A nanobody against a pyruvate:ferredoxin oxidoreductase core domain

The starting design is a nanobody set against a largely helical surface of a pyruvate:ferredoxin oxidoreductase core domain-containing protein from Verrucomicrobiota. All structures and binding outcomes here come from computation, and none has been measured.

Target sequence: MASTLSAPEVYGPEEGEVLLIGWGSTWGPIREAVDTALKNEQQLSAIHLRHIHPMPDGIDNIIEKFNKSIVIEMNDEGLYGYGQLATLLRARYANPNIHSITKTDGLGYKIREIIAGIENITGQ

Starting nanobody, numbered sequentially along the chain: QVQLQESGGGLVQPGGSLRLSCTASESIRDFYTMGWYRQISGKERELVARINFLLGSTDYSDSVKGRFTITRDNTKNTVYLQMNSLKRGDTAVYYCNAKRYDDDEEEEIWGQGTQVTVSS

This is the structural model for those sequences.
């Protein structure tokens, strides 16, 4: 039987500079960060992964349309400087343009934390 | 409350140069835009130049492209506007503007303004 999992829909422009990738409980703050960027004429996009076992087809096709992808995760997975999902995606697609934002305080993301994290990665 | 302090305005002849500075009272790393607007007497405030911190792009109004340059120095919490080849039409009050999130609320901050006068 062929897989019925479809690629997630892109929130925001379907191509551009930066794609945010979330999983689990990160969608609310991520969506608000995208809304803020778009309101200020900065093209930021996001996808939300509901399933990673098995991984939906077509994630790599989405990622390829952006210069950088940034995985936003809860919990500190800093063994190699990347969160668990970021590590999985980098390995699966062999893509060095997949970056990671994690937080260590056990609290949900605030919008300003996502914005600051993005700026740190895109800096200059 | 974040405060923005402008400096560098003044009187200059046509063709001359000025450099405006805008210093924030706190770190600008949490800002997502910072830049300059101007108000020409009798007109509404208009964008001059803006740095978009999130993706690192800059925006200029058409009237200043090629003549004005906006830059930032995060270590000094300062944004600069280098204004070259000034024209009489550039005479205005120049306002620093910034936007950030403060605890999930968007905050827009304005400076008090600095006068630039281009006159012979």
């Amino acid at each position: 039987m062929a897989s019925t999992l479809s690629a997630p829909e892109v929130y925001g422009p379907e191509e551009g500079e930066v794609l945010l990738i979330g999983w689990g409980s990160t969608w609310g703050p991520i969506r608000e960060a995208v809304d803020t960027a778009l309101k200020n004429e900065q093209q930021l996009s996001a996808i939300h992964l509901r399933h990673i076992h098995p991984m939906p087809d077509g994630i790599d096709n989405i990622i390829e349309k952006f210069n950088k992808s940034i995985v936003i995760e809860m919990n500190d997975e800093g063994l190699y400087g990347y969160g668990q999902l970021a590590t999985l995606l980098r390995a699966r697609y062999a893509n060095p343009n997949i970056h990671s934002i994690t937080k260590t305080d056990g609290l949900g993301y605030k919008i300003r934390e996502i914005i600051a994290g993005i700026e740190n990665i895109t800096g200059q | 409350q974040v405060q923005l302090q402008e400096s560098g305005g003044g009187l200059v002849q046509p063709g001359g140069s000025l450099r405006l500075s805008c210093t924030a009272s706190e770190s600008i790393r949490d800002f997502y835009t910072m830049g300059w607007y101007r108000q020409i007497s009798g007109k509404e405030r208009e964008l001059v130049a803006r740095i978009n911190f999130l993706l690192g792009s800059t925006d200029y109004s058409d009237s200043v492209k090629g003549r004005f340059t906006i830059t930032r120095d995060n270590t000094k919490n300062t944004v600069y506007l280098q204004m070259n080849s000034l024209k009489r039409g550039d005479t205005a009050v120049y306002y620093c503007n910034a936007k950030r999130y403060d605890d999930d609320e968007e905050e827009e901050i304005w400076g008090q303004g600095t006068q630039v006068t281009v006159s012979s």

From CDR1, Tyr32 lies against target Thr36, Asn40 and Ile115, while Asp30 pairs with target Arg112. CDR2 reaches from the target's Glu41–Gln43 loop to the helix bearing Ile115, Ile118 and Glu119. CDR3 meets target Thr36, Lys39, Asn40 and the stretch around Ile111. Each trial edits the parent sequence, the best design so far, and is compared with it.

Trial 1 makes L54A, L55V, D103S and D104N. Leu54 packs on target Ala37, Ile115 and Ile118, and Leu55 on target Val18, Gln42 and Gln43. Asp103 pairs with target Lys110, and Asp104 hydrogen-bonds to the backbone of target Ile111. Our calculations indicate that these edits strongly disfavor complex formation. No reliable pose emerges, perhaps because hydrophobic bulk and negative charge are removed together.

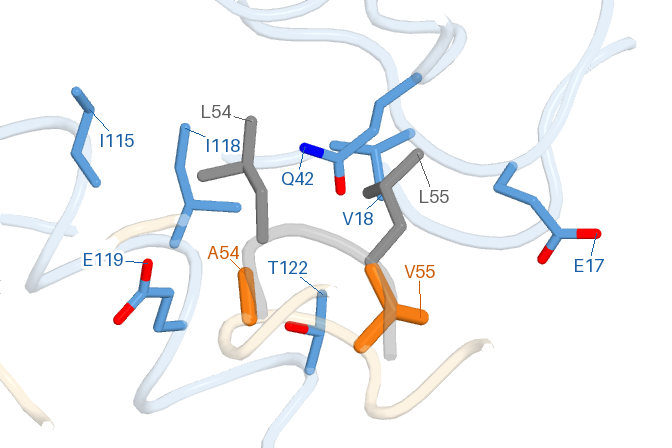
L54A and L55V laid onto the parent's pose near target Val18, Gln42, Ile115 and Ile118, with old side chains gray, new ones orange and target residues blue. Throughout, dashed lines are the polar contacts of just the one model drawn; the text goes by what most predictions agree on, which may be fewer bonds.

Trial 2 combines G56F and D104N. Gly56 grazes target Gln124, and Asp104 rests on target Ile111. The pair is predicted to disfavor binding. The pose is uncertain: a phenyl ring may not fit at 56, or the neutral amide at 104 may accept the backbone hydrogen bond less well.

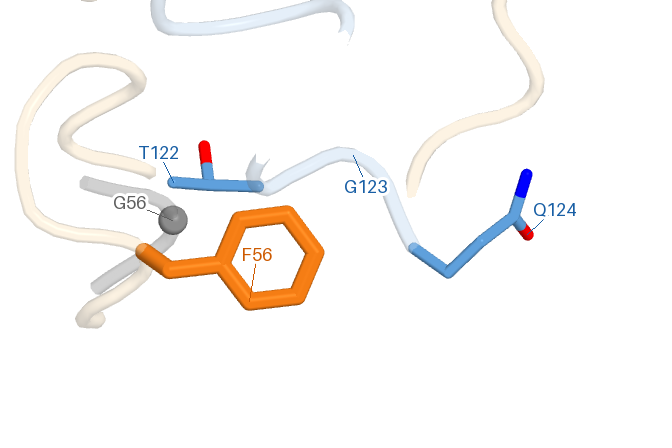
G56F beside target Thr122, Gly123 and Gln124.

Trial 3 makes F53K and Y101F. Phe53 lies against target Glu119. Tyr101 hydrogen-bonds to target Thr36 and packs on it and on Ile111, Arg112 and Ile115. If you make these edits, predicted binding goes up. Lys53 forms a salt bridge with target Glu119 and reaches Gln124, while Phe101 gives up the hydrogen bond but keeps the packing. Matching the glutamate's charge probably helps, though the edits are not tested separately. Both enter the parent sequence.

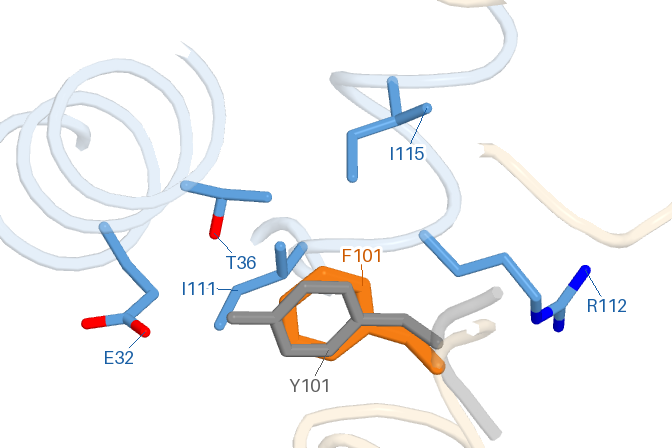
Y101F among target Thr36, Ile111, Arg112 and Ile115.

Trial 4 pairs T33L with E106L. Thr33 only brushes target Asn40, and Glu106 forms a salt bridge with target Lys39. The calculations indicate that this pair strongly disfavors complex formation. With no dependable pose, the contacts cannot explain the drop, and the parent sequence stands.

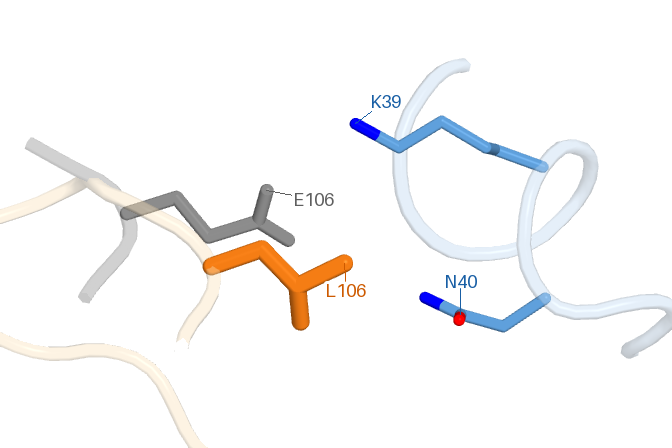
E106L near target Lys39 and Asn40.

Trial 5 makes R50Y, N52S, F101S and D104Q. In the current parent, Arg50 leans on target Asn40 and Asn52 on target Gln42. Phe101 covers the patch around target Ile111 and Ile115, and Asp104 sits against target Lys110 and Ile111. These edits are predicted to disfavor binding heavily. The variant finds no settled position. A small, polar serine at 101 would leave the hydrophobic patch bare, which is one likely contributor.

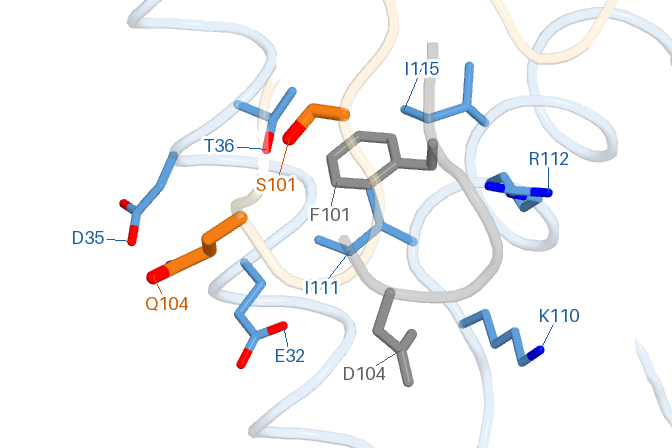
F101S and D104Q near target Thr36, Lys110, Ile111, Arg112 and Ile115.

Trial 6 combines N52S and E106L, replacing the asparagine against target Gln42 and the glutamate paired with target Lys39. If you make these edits, predicted binding stays about level. Ser52 adds a hydrogen bond to target Gln42, and Leu106 skims target Thr36 and Asn40. Nearby, Leu54 slips off target Ala37 and Ile115 and onto Gln42. Gains and losses may cancel, and neither edit is kept here. The Lys39 salt bridge appears dispensable, which suggests that trial 4's drop involved Leu33 in that setting.

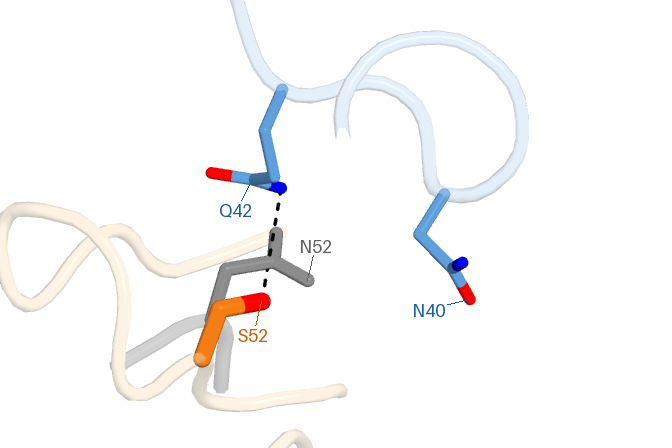
N52S beside target Asn40 and Gln42.

Trial 7 makes R50A and F101L. Arg50 touches target Asn40, and Phe101 packs on target Thr36, Ile111, Arg112 and Ile115. Our calculations indicate that the edits strongly disfavor complex formation. No credible pose results. Leucine is hydrophobic but may not replace a flat ring, and alanine removes both the reach and the charge of Arg50.

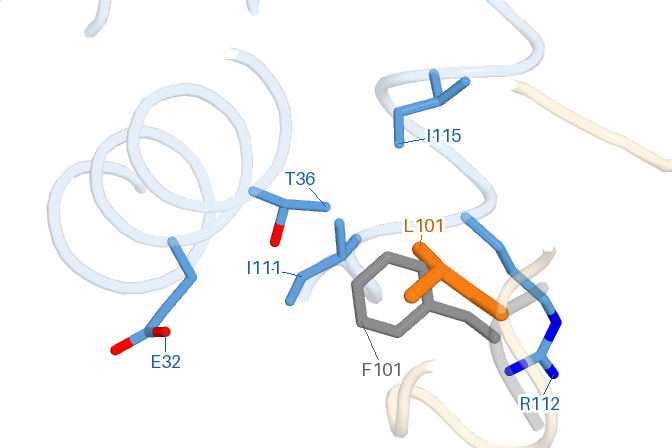
F101L facing target Thr36, Ile111, Arg112 and Ile115.

Trial 8 brings S57R and K99E. Ser57 barely meets target Gln42, and Lys99 sits close to the like charge of target Lys39. Together these edits are predicted to disfavor binding sharply. The pose is unresolved. Reversing the charge at 99 should relieve repulsion, so simple charge matching does not explain this, although the bulky Arg57 could mask a benefit.

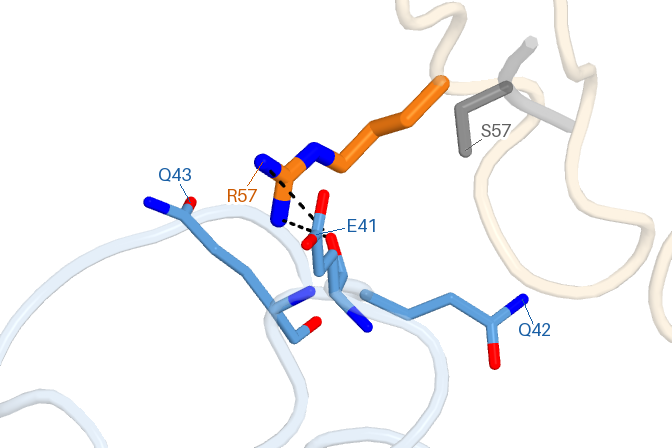
S57R next to target Glu41, Gln42 and Gln43.

Trial 9 makes L54F and D104E. Leu54 nestles against target Ala37, Ile115 and Ile118, and Asp104 bonds to the backbone of target Ile111. If you make these edits, predicted binding goes far down. There is no trustworthy pose. Both edits keep the chemical class but enlarge the side chain, suggesting that at least one site needs a close fit.

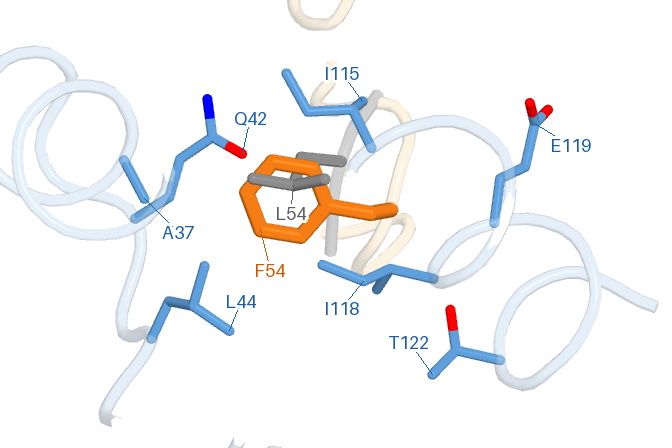
L54F among target Ala37, Ile115, Ile118 and Thr122.

Trial 10 combines T33K and N52R. Thr33 lightly touches target Asn40, and Asn52 packs on target Gln42. The calculations indicate that the pair strongly disfavors complex formation. No clear placement emerges. Two long, positive side chains facing the same short stretch of target may crowd and repel each other.

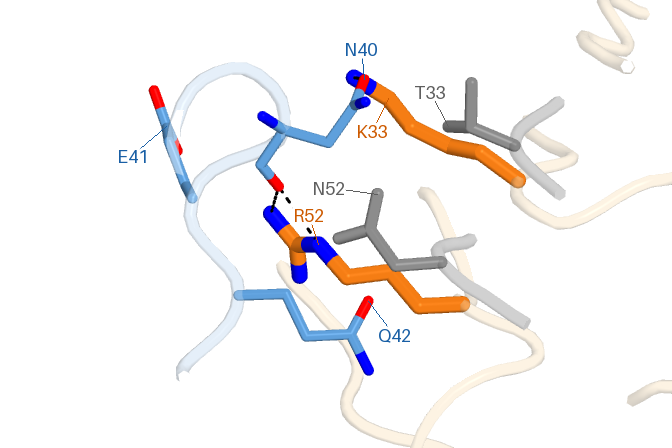
T33K and N52R near target Asn40, Glu41 and Gln42.

Trial 11 makes L54G and F101H, at two binder residues that both pack on target Ile115. These edits within the binding region are predicted to disfavor binding severely. The model cannot place the variant reliably. Glycine has no side chain and histidine is smaller and more polar than phenylalanine, so the target's isoleucines probably lose much of their cover.

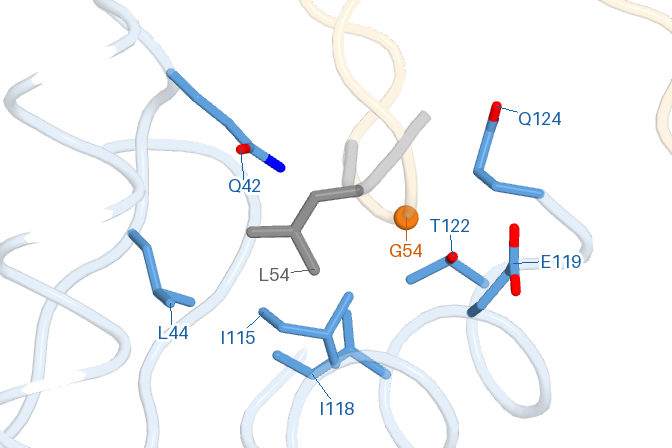
L54G near target Ile115, Ile118, Glu119 and Thr122.

Trial 12 pairs N52P with L54V. Asn52 rests on target Gln42, and Leu54 on target Ala37, Ile115 and Ile118. If you make these edits, predicted binding falls steeply. The pose is again uncertain. Proline may distort CDR2, and valine may be too short to reach the isoleucines.

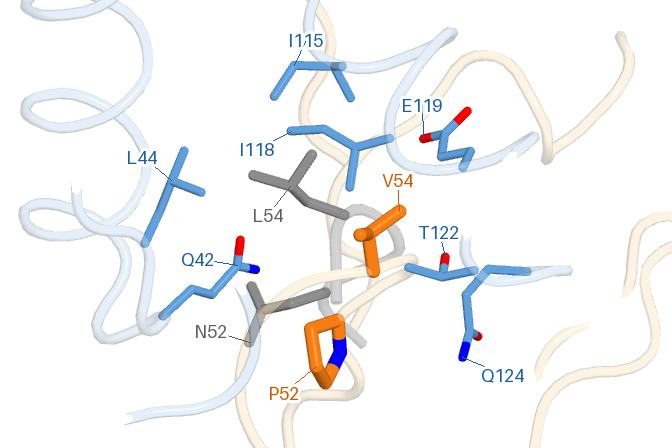
N52P and L54V near target Gln42, Ile115 and Ile118.

Trial 13 makes R29D, T33L, N52S and G56A. Arg29 has no steady contact, Thr33 brushes target Asn40, Asn52 packs on target Gln42, and Gly56 grazes target Gln42 and Gln124. Our calculations indicate that these edits strongly favor complex formation, and all four join the parent sequence.

Leu33 now packs on target Asn40 and Gln42, Ser52 hydrogen-bonds to Gln42, Ala56 rests on target Thr122, and Asp29 just reaches target Glu119. The binder's Tyr32 and Lys53 gain hydrogen bonds to Asn40 and Thr122 respectively, while some packing on target Val18, Thr36 and Ala37 is lost. Since T33L fared poorly with Asn52 in trial 4, the smaller serine may make room for the leucine, but no single edit can take the credit.

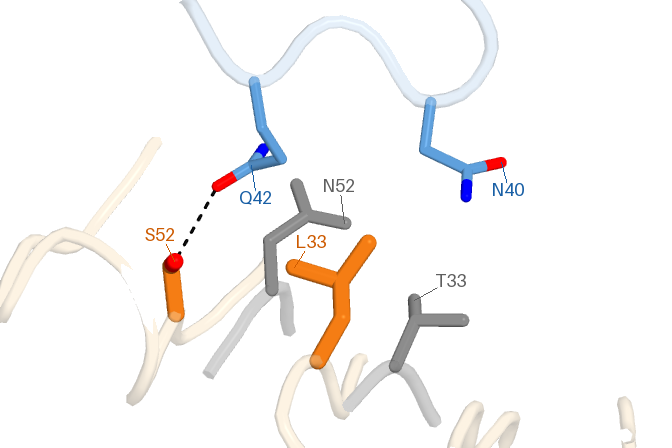
T33L and N52S beside target Asn40 and Gln42.

Trial 14 combines Y32F and E106L. In this parent, both Tyr32 and Glu106 hydrogen-bond to target Asn40, and Tyr32 also packs on target Ile115. The pair is predicted to favor binding, and both edits are carried forward. Phe32 stays on Ile115 and Leu106 packs on target Thr36, though the backbone bond from Lys53 to target Thr122 disappears. Polar groups pay to shed water at an interface, so nonpolar packing may be worth more here than the lost hydrogen bonds.

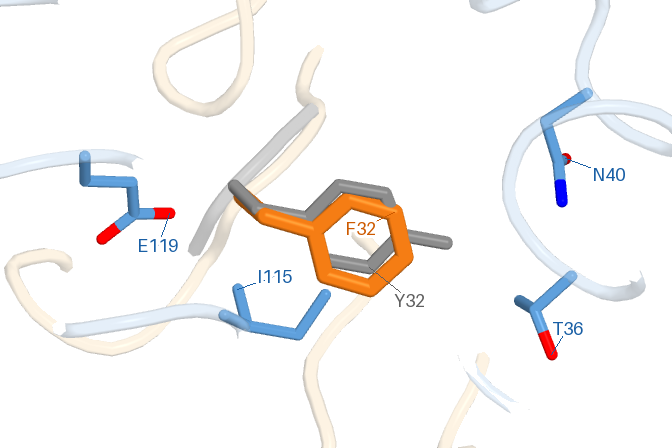
Y32F among target Thr36, Asn40, Ile115 and Glu119.

Trial 15 makes L33Q, M34L, A56G and S57T. Leu33 packs on target Asn40 and Gln42, Met34 has no steady contact, Ala56 lies on target Thr122, and Ser57 skims Gln42. If you make these edits, predicted binding goes far down. Gln33 hydrogen-bonds to the backbone of Asn40 and Thr57 to Gln42. However, position 33 no longer packs on Gln42, Gly56 loses Thr122, and Phe32 leaves target Ile115. The new hydrogen bonds apparently do not repay the lost packing.

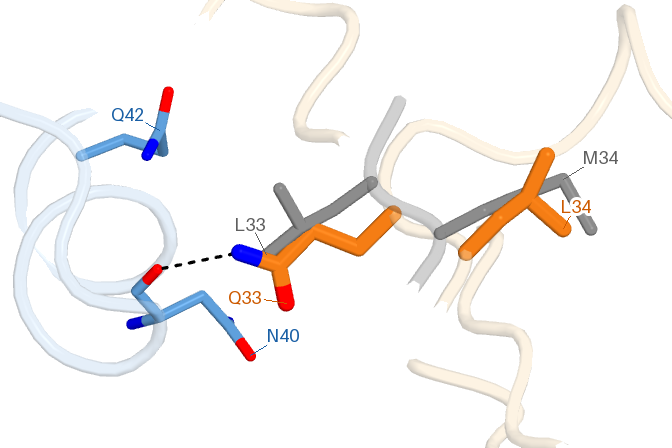
L33Q and M34L, shown with target Asn40 and Gln42.

Trial 16 makes R50Y, S52Y, K53R and L54Y. Arg50 now pairs with target Glu41, Ser52 bonds to target Gln42, Lys53 pairs with target Glu119, and Leu54 packs on target Ile115 and Ile118. The calculations indicate that these edits strongly disfavor complex formation. No convincing pose remains. Three tyrosines probably overfill the space around CDR2, and Glu41 loses its charged partner.

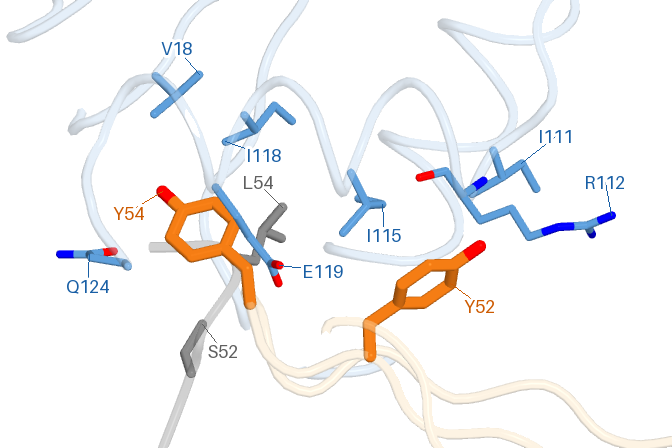
S52Y and L54Y, shown with target Val18, Ile115, Ile118 and Glu119.

Trial 17 makes K53F, A56G, K99R and D104K. Lys53 pairs with target Glu119, Ala56 packs on target Thr122, Lys99 bonds to target Asn40, and Asp104 holds target Lys110 and Ile111. These edits are predicted to disfavor binding greatly. Phe53 keeps its packing and gains a backbone bond to Thr122 but cannot form the salt bridge. Gly56 barely reaches Thr122, while Arg99 still bonds to Asn40. Lys104 has no steady contact, and neighboring Asp103 loses its packing on Lys110 and its backbone bond to target Arg112. A positive charge beside those basic residues plausibly pushes this part of CDR3 away.

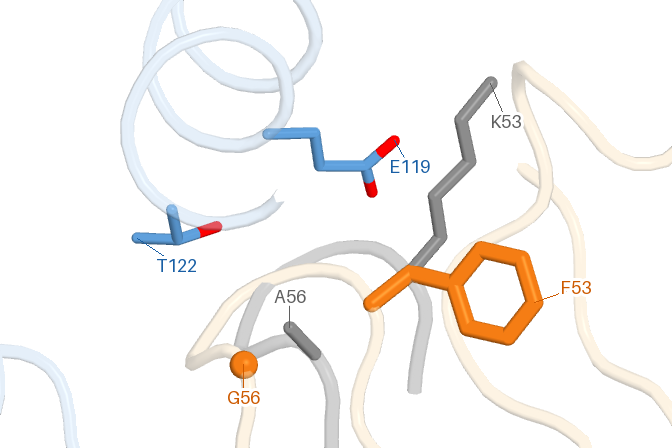
K53F and A56G near target Glu119 and Thr122.

The best design overall is the one from trial 14, carrying R29D, Y32F, T33L, N52S, F53K, G56A, Y101F and E106L. It is predicted to bind far better than the start, with a confidently modelled interface.

Final nanobody: QVQLQESGGGLVQPGGSLRLSCTASESIDDFFLMGWYRQISGKERELVARISKLLASTDYSDSVKGRFTITRDNTKNTVYLQMNSLKRGDTAVYYCNAKRFDDDELEEIWGQGTQVTVSS

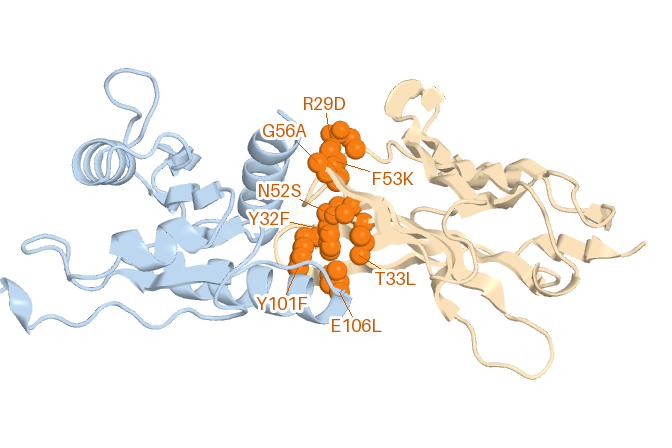
The final complex, with the target pale blue, the binder pale orange and side chains that differ from the start as orange spheres.

The predictions favor a hydrophobic center over target Ile111, Ile115 and Ile118, supplied by phenylalanines at binder positions 32 and 101 and leucine at 54. Along target Thr36, Asn40 and Gln42, they favor leucines at 33, 55 and 106, a small hydrogen-bonding serine at 52, and Lys99 bonded to Asn40. Alanine at 56 suits target Thr122. Around the rim they favor complementary charges: Arg50 for target Glu41, Lys53 for target Glu119, and Asp103 and Asp104 along target Lys110 to Arg112.

The predictions argue against resizing Leu54, replacing Phe101 with smaller or polar residues, putting bulky groups at 52 or 56, replacing Arg50 or Asp104, and trading snug packing for extra hydrogen bonds. Because every trial changes several residues at once, these preferences are inferred from combinations, and an edit's worth can depend on its neighbors.